Designing a small binder against a bacterial DUF937 protein

How can a small helical protein cover a patch of leucines, phenylalanines and methionines while also suiting the polar groups around it? That is the problem posed by this site on a bacterial DUF937 domain-containing protein. Oily surfaces need a close fit, and any polar group that becomes buried needs a partner to replace water.

The target sequence is MGLFDQIVSAIDNPNLQASTGQLGGILNTVQSLSNAQGANPESTQTAVGVVGKHVRSALKSQPSGGQAQALVDQYSGTGTNPEAVNTLFSEGQQQQMVQEISQRTGLDSKAIAGMLPMLVPLVLNLLNSGSQSKDPRQGGNPVLNSFLDSNGDGDVDVSDAMRMAGQFLSKR

The starting binder, a three-helix design of 69 residues, is SSSSKRKKRRKELEELKQKFLELIREAKKKGDKEEVRELRRGAIPLIIMFIFSGDYFKEAKELLDVLKQ

The two are predicted to dock like this:
């Protein structure tokens, strides 16, 4: 069962909280960050993807899915939060993230490090957009669960999502 | 010869985006609130996957803009 199929099955529940408003806020924040850093949009997109990969690893290292969800709830947002970065990542892990983004984008390492306090909460906010309720203790988070269960190969996961979306549309 | 699987995938994504846009616009013109809601639900996981891929942010934004109408 692919990631998209798991997410679609979960969002058929009328209690799901994923919303266009949360996703719109996330995308607007990414655009503002690109503008503020003088980065082109492709560079910021790459940074989001790299941060997402590292956030996945940090959340997978939590003792339980409940503890991973608690971090998502506590640190998700569209503002700046250095505490989110420092709680999820050691100084060495932050440096690895910065170096990977720098190598792929050509952005200055200092600029990338300045982006992390906003990018990390933003990635968590994207994961939190799939929560089934406002109270994480009462509902599941199918987006977070699928994210943690995926093999992390973005090309395969996107291909599965496209196939399922095509099937969804063909029934209409 | 064709350049890569990524180029083919981007074309397929654009086609899916256009199908979502067309169906949502049509449902809105008909005032079919239930169909708009179902289309929005079906599009959200695709938007999330576009964002996490790191390569399809433009497609994610464009589809989301249609859902917000």
């Amino acid at each position: 069962m692919g990631l998209f199929d798991q997410i679609v099955s979960a969002i058929d529940n009328p209690n799901l909280q994923a919303s266009t408003g949360q996703l719109g806020g996330i995308l607007n924040t990414v655009q503002s960050l690109s503008n503020a850093q003088g980065a082109n949009p492709e560079s910021t997109q790459t940074a989001v993807g790299v941060v997402g990969k590292h956030v996945r690893s940090a959340l997978k290292s939590q003792p339980s899915g409940g503890q991973a969800q608690a971090l998502v709830d506590q640190y998700s947002g569209t503002g700046t939060n250095p505490e989110a970065v420092n709680t999820l990542f050691s100084e060495g892990q932050q440096q690895q993230m910065v170096q990977e983004i720098s190598q792929r984008t050509g952005l200055d390492s200092k600029a990338i490090a300045g982006m992390l306090p906003m990018l990390v909460p933003l990635v968590l906010n994207l994961l939190n957009s799939g929560s089934q309720s406002k109270d994480p203790r009462q509902g599941g988070n199918p987006v977070l669960n699928s994210f943690l269960d995926s093999n992390g190969d973005g090309d395969v996961d996107v291909s599965d999502a496209m196939r399922m979306a095509g099937q969804f549309l063909s029934k209409r | 010869s064709s350049s890569s699987k990524r180029k083919k995938r981007r074309k397929e994504l654009e086609e899916l985006k256009q199908k979502f846009l067309e169906l949502i616009r049509e449902a809105k013109k008909k005032g079919d609130k239930e169909e708009v809601r179902e289309l929005r639900r079906g599009a959200i996981p695709l938007i999330i996957m576009f964002i996490f891929s790191g390569d399809y942010f433009k497609e994610a934004k464009e589809l989301l803009d249609v859902l917000k109408q």

Every structure and effect described here is computed rather than measured. Each variant is made from, and compared with, the best design so far, called the template.

What does G42Y/L64N do to the starting binder? Gly42, in the second helix, only grazes target Phe4 and Phe168, while Leu64, in the third, rests on target Thr20 and Leu23. The variant is predicted to bind far more tightly and becomes the template. Tyr42 packs against target Phe4, Val8 and Phe168, and Asn64 hydrogen-bonds to the backbone of target Thr20. The ring probably fills hydrophobic space that glycine leaves empty, though either edit could contribute.

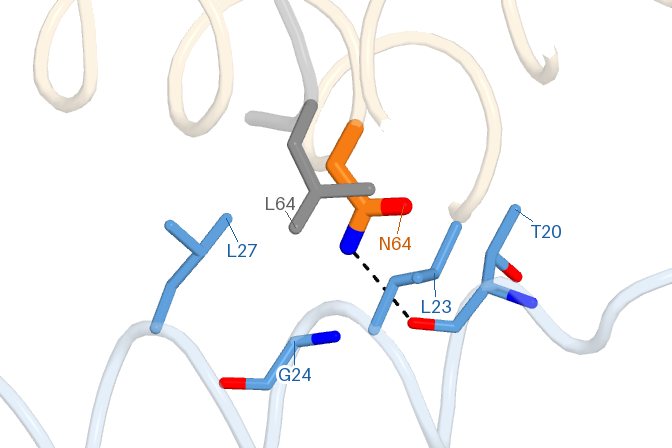
L64N beside target Thr20, Leu23 and Leu27, with the old side chain gray, the new one orange and target residues blue. Dashes in these pictures mark polar contacts in a single prediction; the text goes by what most predictions agree on, which may be fewer bonds.

How does P45A/F57Y fare? The binder's Pro45, in the second helix, touches target Phe4, Ile7, Val8 and Ile11, and its Phe57, in the third, lies against target Leu27, Val30, Gln45 and Val48. Computed binding goes up, and both edits join the template. Ala45 keeps all those neighbours except Ile11, while Tyr57 hydrogen-bonds to the backbone of target Leu27 and reaches Pro41 and Glu42. Alanine may steady the helix and the hydroxyl may anchor the ring, but their effects are not separated.

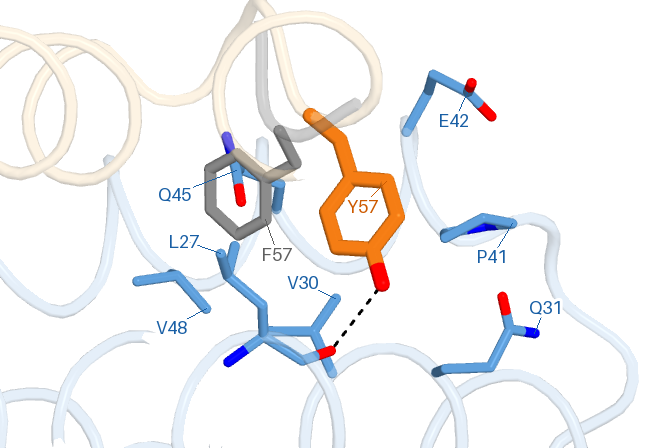
F57Y with target Leu27, Val30, Pro41, Glu42 and Gln45.

What comes of F52L/Y56F? The binder's Phe52, late in the second helix, contacts target Leu126, Leu127, Phe147 and Val156, and Tyr56, in the following loop, touches target Val158. Predicted affinity is about the same, so the template stays. Leu52 loses only Leu127, and Phe56 still meets Val158. Neither the ring at 52 nor the hydroxyl at 56 seems essential.

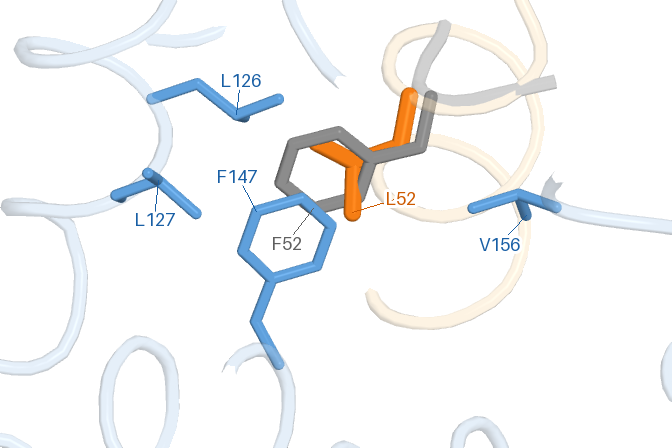
F52L with target Leu126, Leu127, Phe147 and Val156.

What about L16Y/M49L? Leu16, in the binder's first helix, leans on target Met162, and Met49, in the second, sits among target Leu3, Phe4, Val156 and Ala161. This pair is predicted to impair binding and is dropped. Tyr16 adds a hydrogen bond to the backbone of target Met162 and wider packing, while Leu49 trades target Ala161 for Ile7. Branched leucine may fit less well than flexible methionine, or the tyrosine may crowd its surroundings.

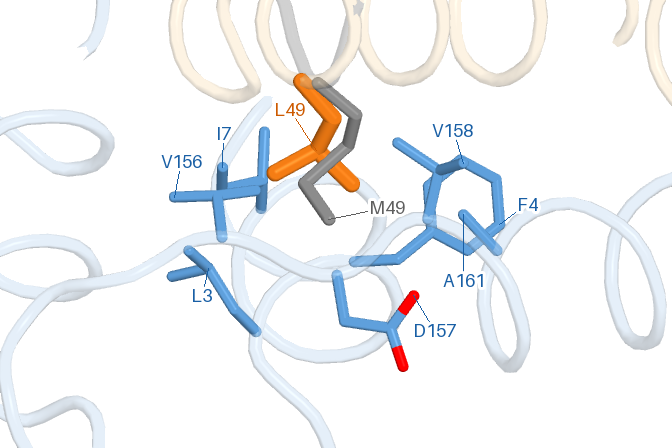
M49L with target Leu3, Phe4, Ile7, Val156 and Ala161.

How does the binder respond to K19E/F52L? Its first-helix Lys19 touches target Leu169, and Phe52 lies in the hydrophobic cluster around target Leu126. Computed binding holds level, and the template is kept. Glu19 still touches Leu169, suggesting that this contact depends on the carbon chain more than the charge. Leu52 retains target Leu126 and Val156.

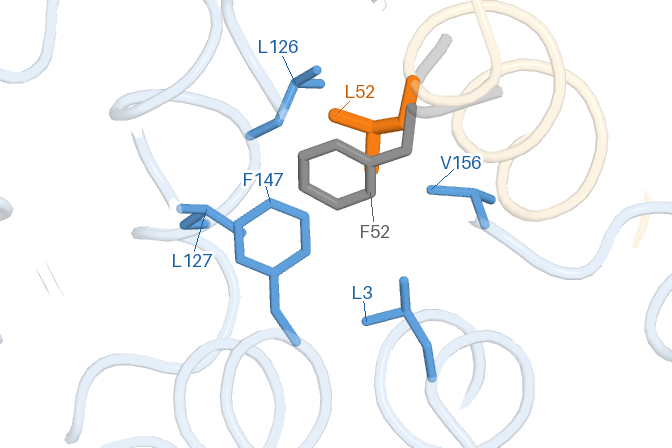
F52L with target Leu126, Val156 and nearby Phe147.

What happens with L39V/Y42M, both in the binder's second helix? Leu39 rests on target Phe168, which Tyr42 also touches along with Phe4 and Val8. Predicted affinity decreases sharply, and the variant is discarded. Val39 hardly reaches Phe168, whereas Met42 keeps the tyrosine's neighbours and adds target Ala165. The shorter valine, the missing ring or both probably loosen the fit around Phe168.

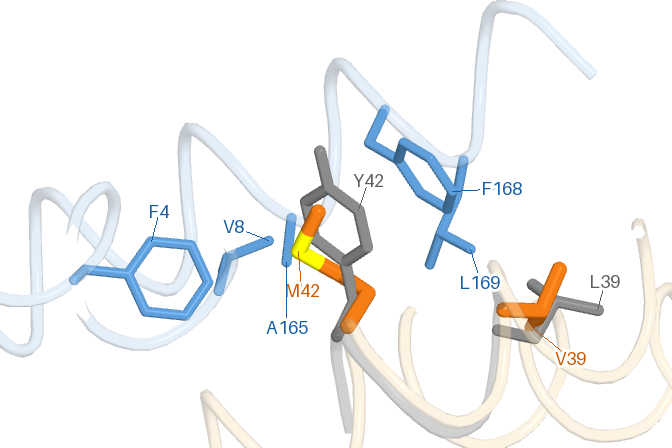
L39V/Y42M with target Phe4, Val8 and Phe168.

What is the effect of L16Q/Y42F? The binder's Leu16 covers target Met162, and Tyr42 spans target Phe4, Val8 and Phe168. The variant is predicted to bind more weakly and is set aside. Phe42 keeps the same partners, while Gln16 hydrogen-bonds to the backbone of target Met162 and shifts its packing to Leu169. Lost hydrophobic cover on Met162 is a plausible cause, although the missing hydroxyl may also count.

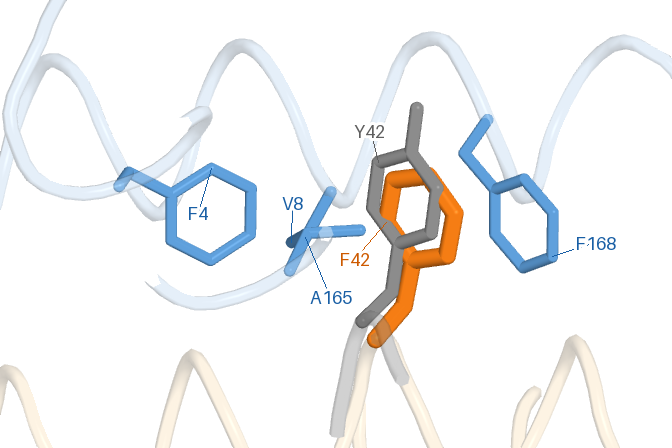
Y42F with target Phe4, Val8 and Phe168.

Where does R40K/F52L lead? Arg40, in the binder's second helix, hydrogen-bonds to target Gln17 and Thr20, and Phe52 sits by target Leu126 and Phe147. Predicted binding is essentially unchanged, leaving the template in place. Lys40 gives up both bonds and lies against target Leu16, and Leu52 keeps only target Leu126. The arginine's bonds may be worth little because water competes for them.

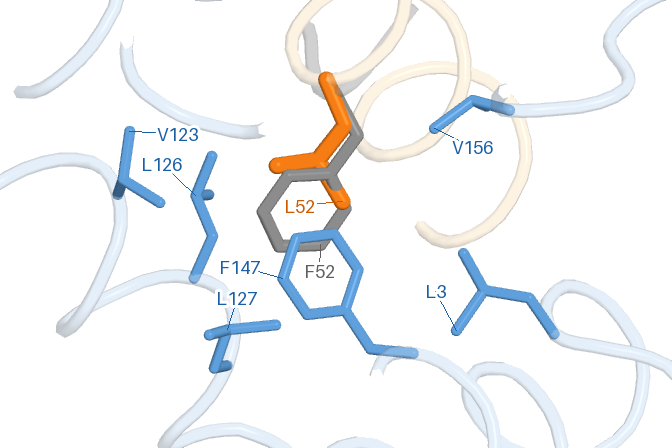
F52L with target Leu126 and nearby Leu127, Phe147 and Val156.

What does M49N/K61F bring? The binder's Met49 nestles among target Leu3, Phe4, Val156 and Ala161, while third-helix Lys61 only brushes target Leu27 and Asn28. Computed binding goes down steeply, so neither edit is kept. Asn49 loses Leu3 and Val156, and Phe61 packs on Leu27 and Asn28. A short polar amide in an oily pocket is the likelier culprit, though it is not tested alone.

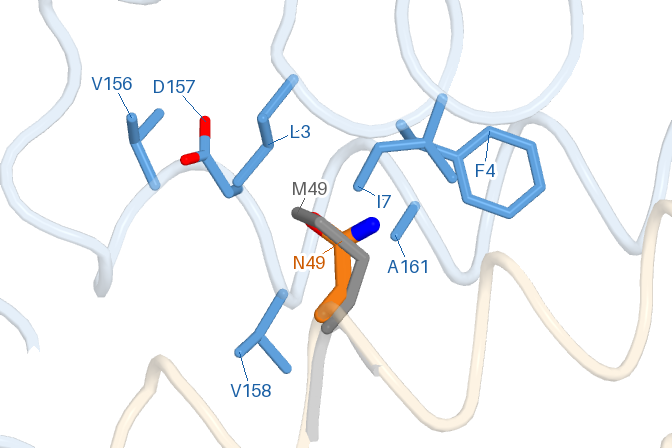
M49N with target Leu3, Phe4, Val156 and Ala161.

How does D55G/V66F compare? The backbone of the binder's loop residue Asp55 hydrogen-bonds to target Gln45, and third-helix Val66 has no lasting target contact. Predicted affinity decreases, and the template stands. Gly55 loses the bond, and Phe66 makes no lasting contact either. Glycine may loosen the loop, though an effect of Phe66 on the binder's fold is also possible.

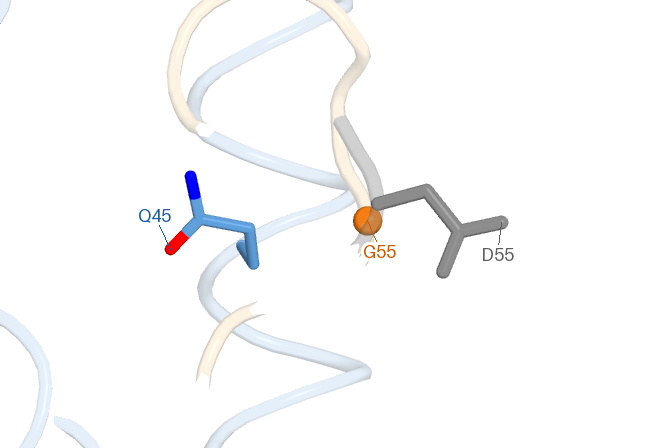
D55G beside target Gln45.

What follows from R40W/K61R? The binder's Arg40 bonds to target Gln17 and Thr20, and Lys61 skims target Leu27 and Asn28. Computed binding barely moves, and the template is retained. Trp40 lies across target Leu16, Gln17 and Thr20, while Arg61 hydrogen-bonds to target Asn28 and the Leu27 backbone. These positions appear tolerant, and their new contacts bring no evident net gain.

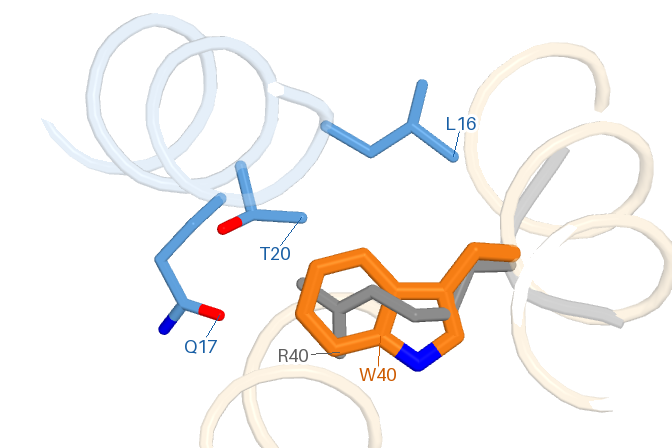
R40W with target Leu16, Gln17 and Thr20.

What does L39H/Y57F change? The binder's Leu39 contacts target Phe168, and Tyr57 bonds to the backbone of target Leu27. The edits are predicted to impair binding and are not carried forward. His39 still meets Phe168, but Phe57 loses the bond to Leu27 and its contacts with target Pro41 and Glu42. This fits a useful role for the hydroxyl, although polar histidine may also be a poorer partner for Phe168.

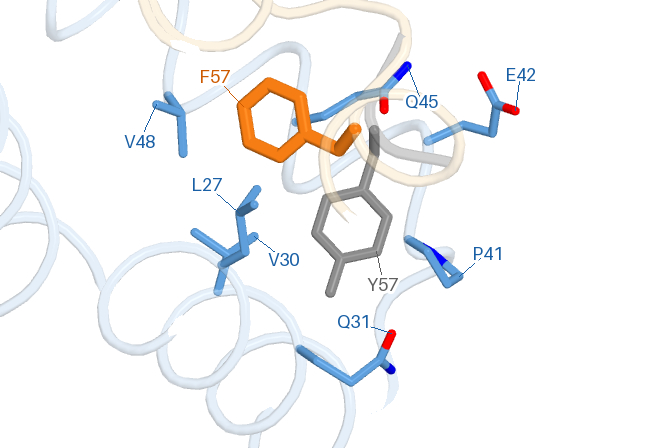
Y57F with target Leu27, Pro41, Glu42 and Gln45.

How does R41G/A60G turn out? Arg41, in the binder's second helix, hydrogen-bonds to the backbone of target Val8 and Ile11 and packs against Val8 and Leu16. Third-helix Ala60 touches target Leu27. The variant is predicted to bind much more weakly and is rejected. Both glycines scarcely touch the target. Lost bonds and packing probably contribute, and glycine also tends to destabilize helices.

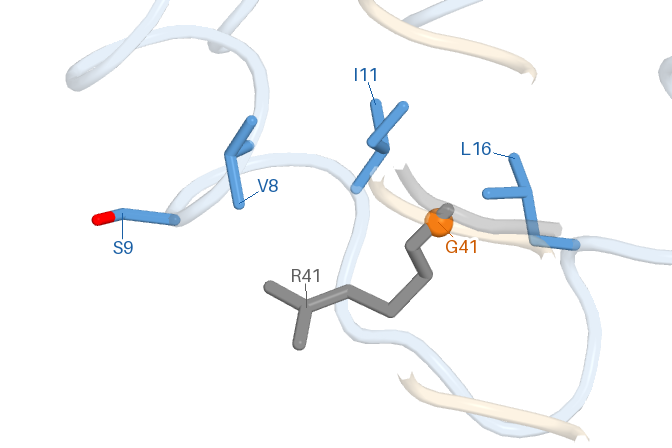
R41G with target Val8, Ile11 and Leu16.

What is the result of L46V/G54S? The binder's second-helix Leu46 contacts target Phe4, Ala161 and Ala165, and Gly54, in the loop, bonds through its backbone to target Thr46. Predicted affinity decreases greatly, so the template remains. Val46 reaches only Phe4, and Ser54 bonds to target Gln45 instead of Thr46. Valine may leave a gap, and serine may distort a turn that suits glycine.

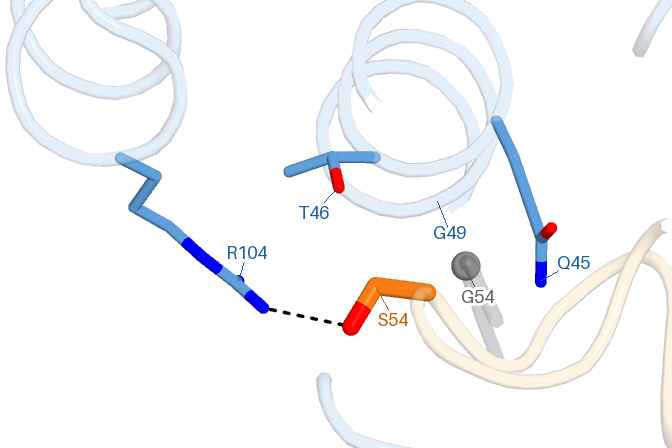
G54S with target Gln45 and Thr46.

And K19R/Y56L? The binder's Lys19 rests on target Leu169, and Tyr56 on target Val158. Computed binding goes down by a large margin, and the variant is dropped. Both new residues keep those partners, so their contacts do not explain the loss. Since variants with Glu19 or Phe56 hold level, the missing ring at 56 is a reasonable suspect, but Arg19 is not cleared.

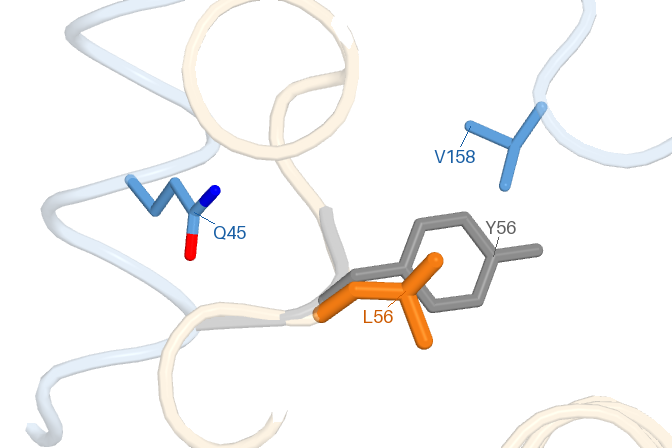
Y56L with target Gln45 and Val158.

The best design overall carries G42Y/P45A/F57Y/L64N and is predicted to bind far more tightly than the start. Its sequence is SSSSKRKKRRKELEELKQKFLELIREAKKKGDKEEVRELRRYAIALIIMFIFSGDYYKEAKELNDVLKQ

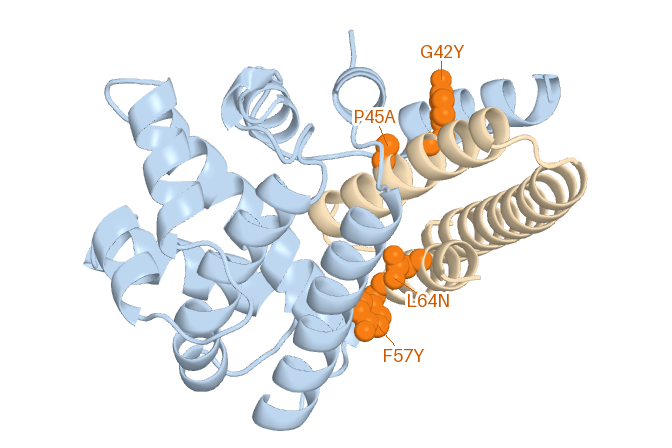
The final complex, with the target pale blue, the binder pale orange and side chains that differ from the start as orange spheres.

What, then, does this target want? With the caution that all edits come in pairs, the predictions favor a largely hydrophobic second helix on the binder: leucine at 39 and tyrosine at 42 against target Phe168, and alanine at 45, leucine at 46 and methionine at 49 around target Phe4. They also favor binder Leu16 over target Met162 and backbone hydrogen bonds from binder Arg41 and Tyr57. Binder Asn64 belongs to the best design, though it ends up packing on target Leu27, without its earlier bond.

In the binder's loop, the predictions favor keeping Gly54, Asp55 and an aromatic ring at 56. Position 40 is permissive, and 52 accepts leucine or phenylalanine. The changes to avoid are shorter or more polar side chains at 16, 39, 46 and 49, and glycine in place of helical residues that touch the target.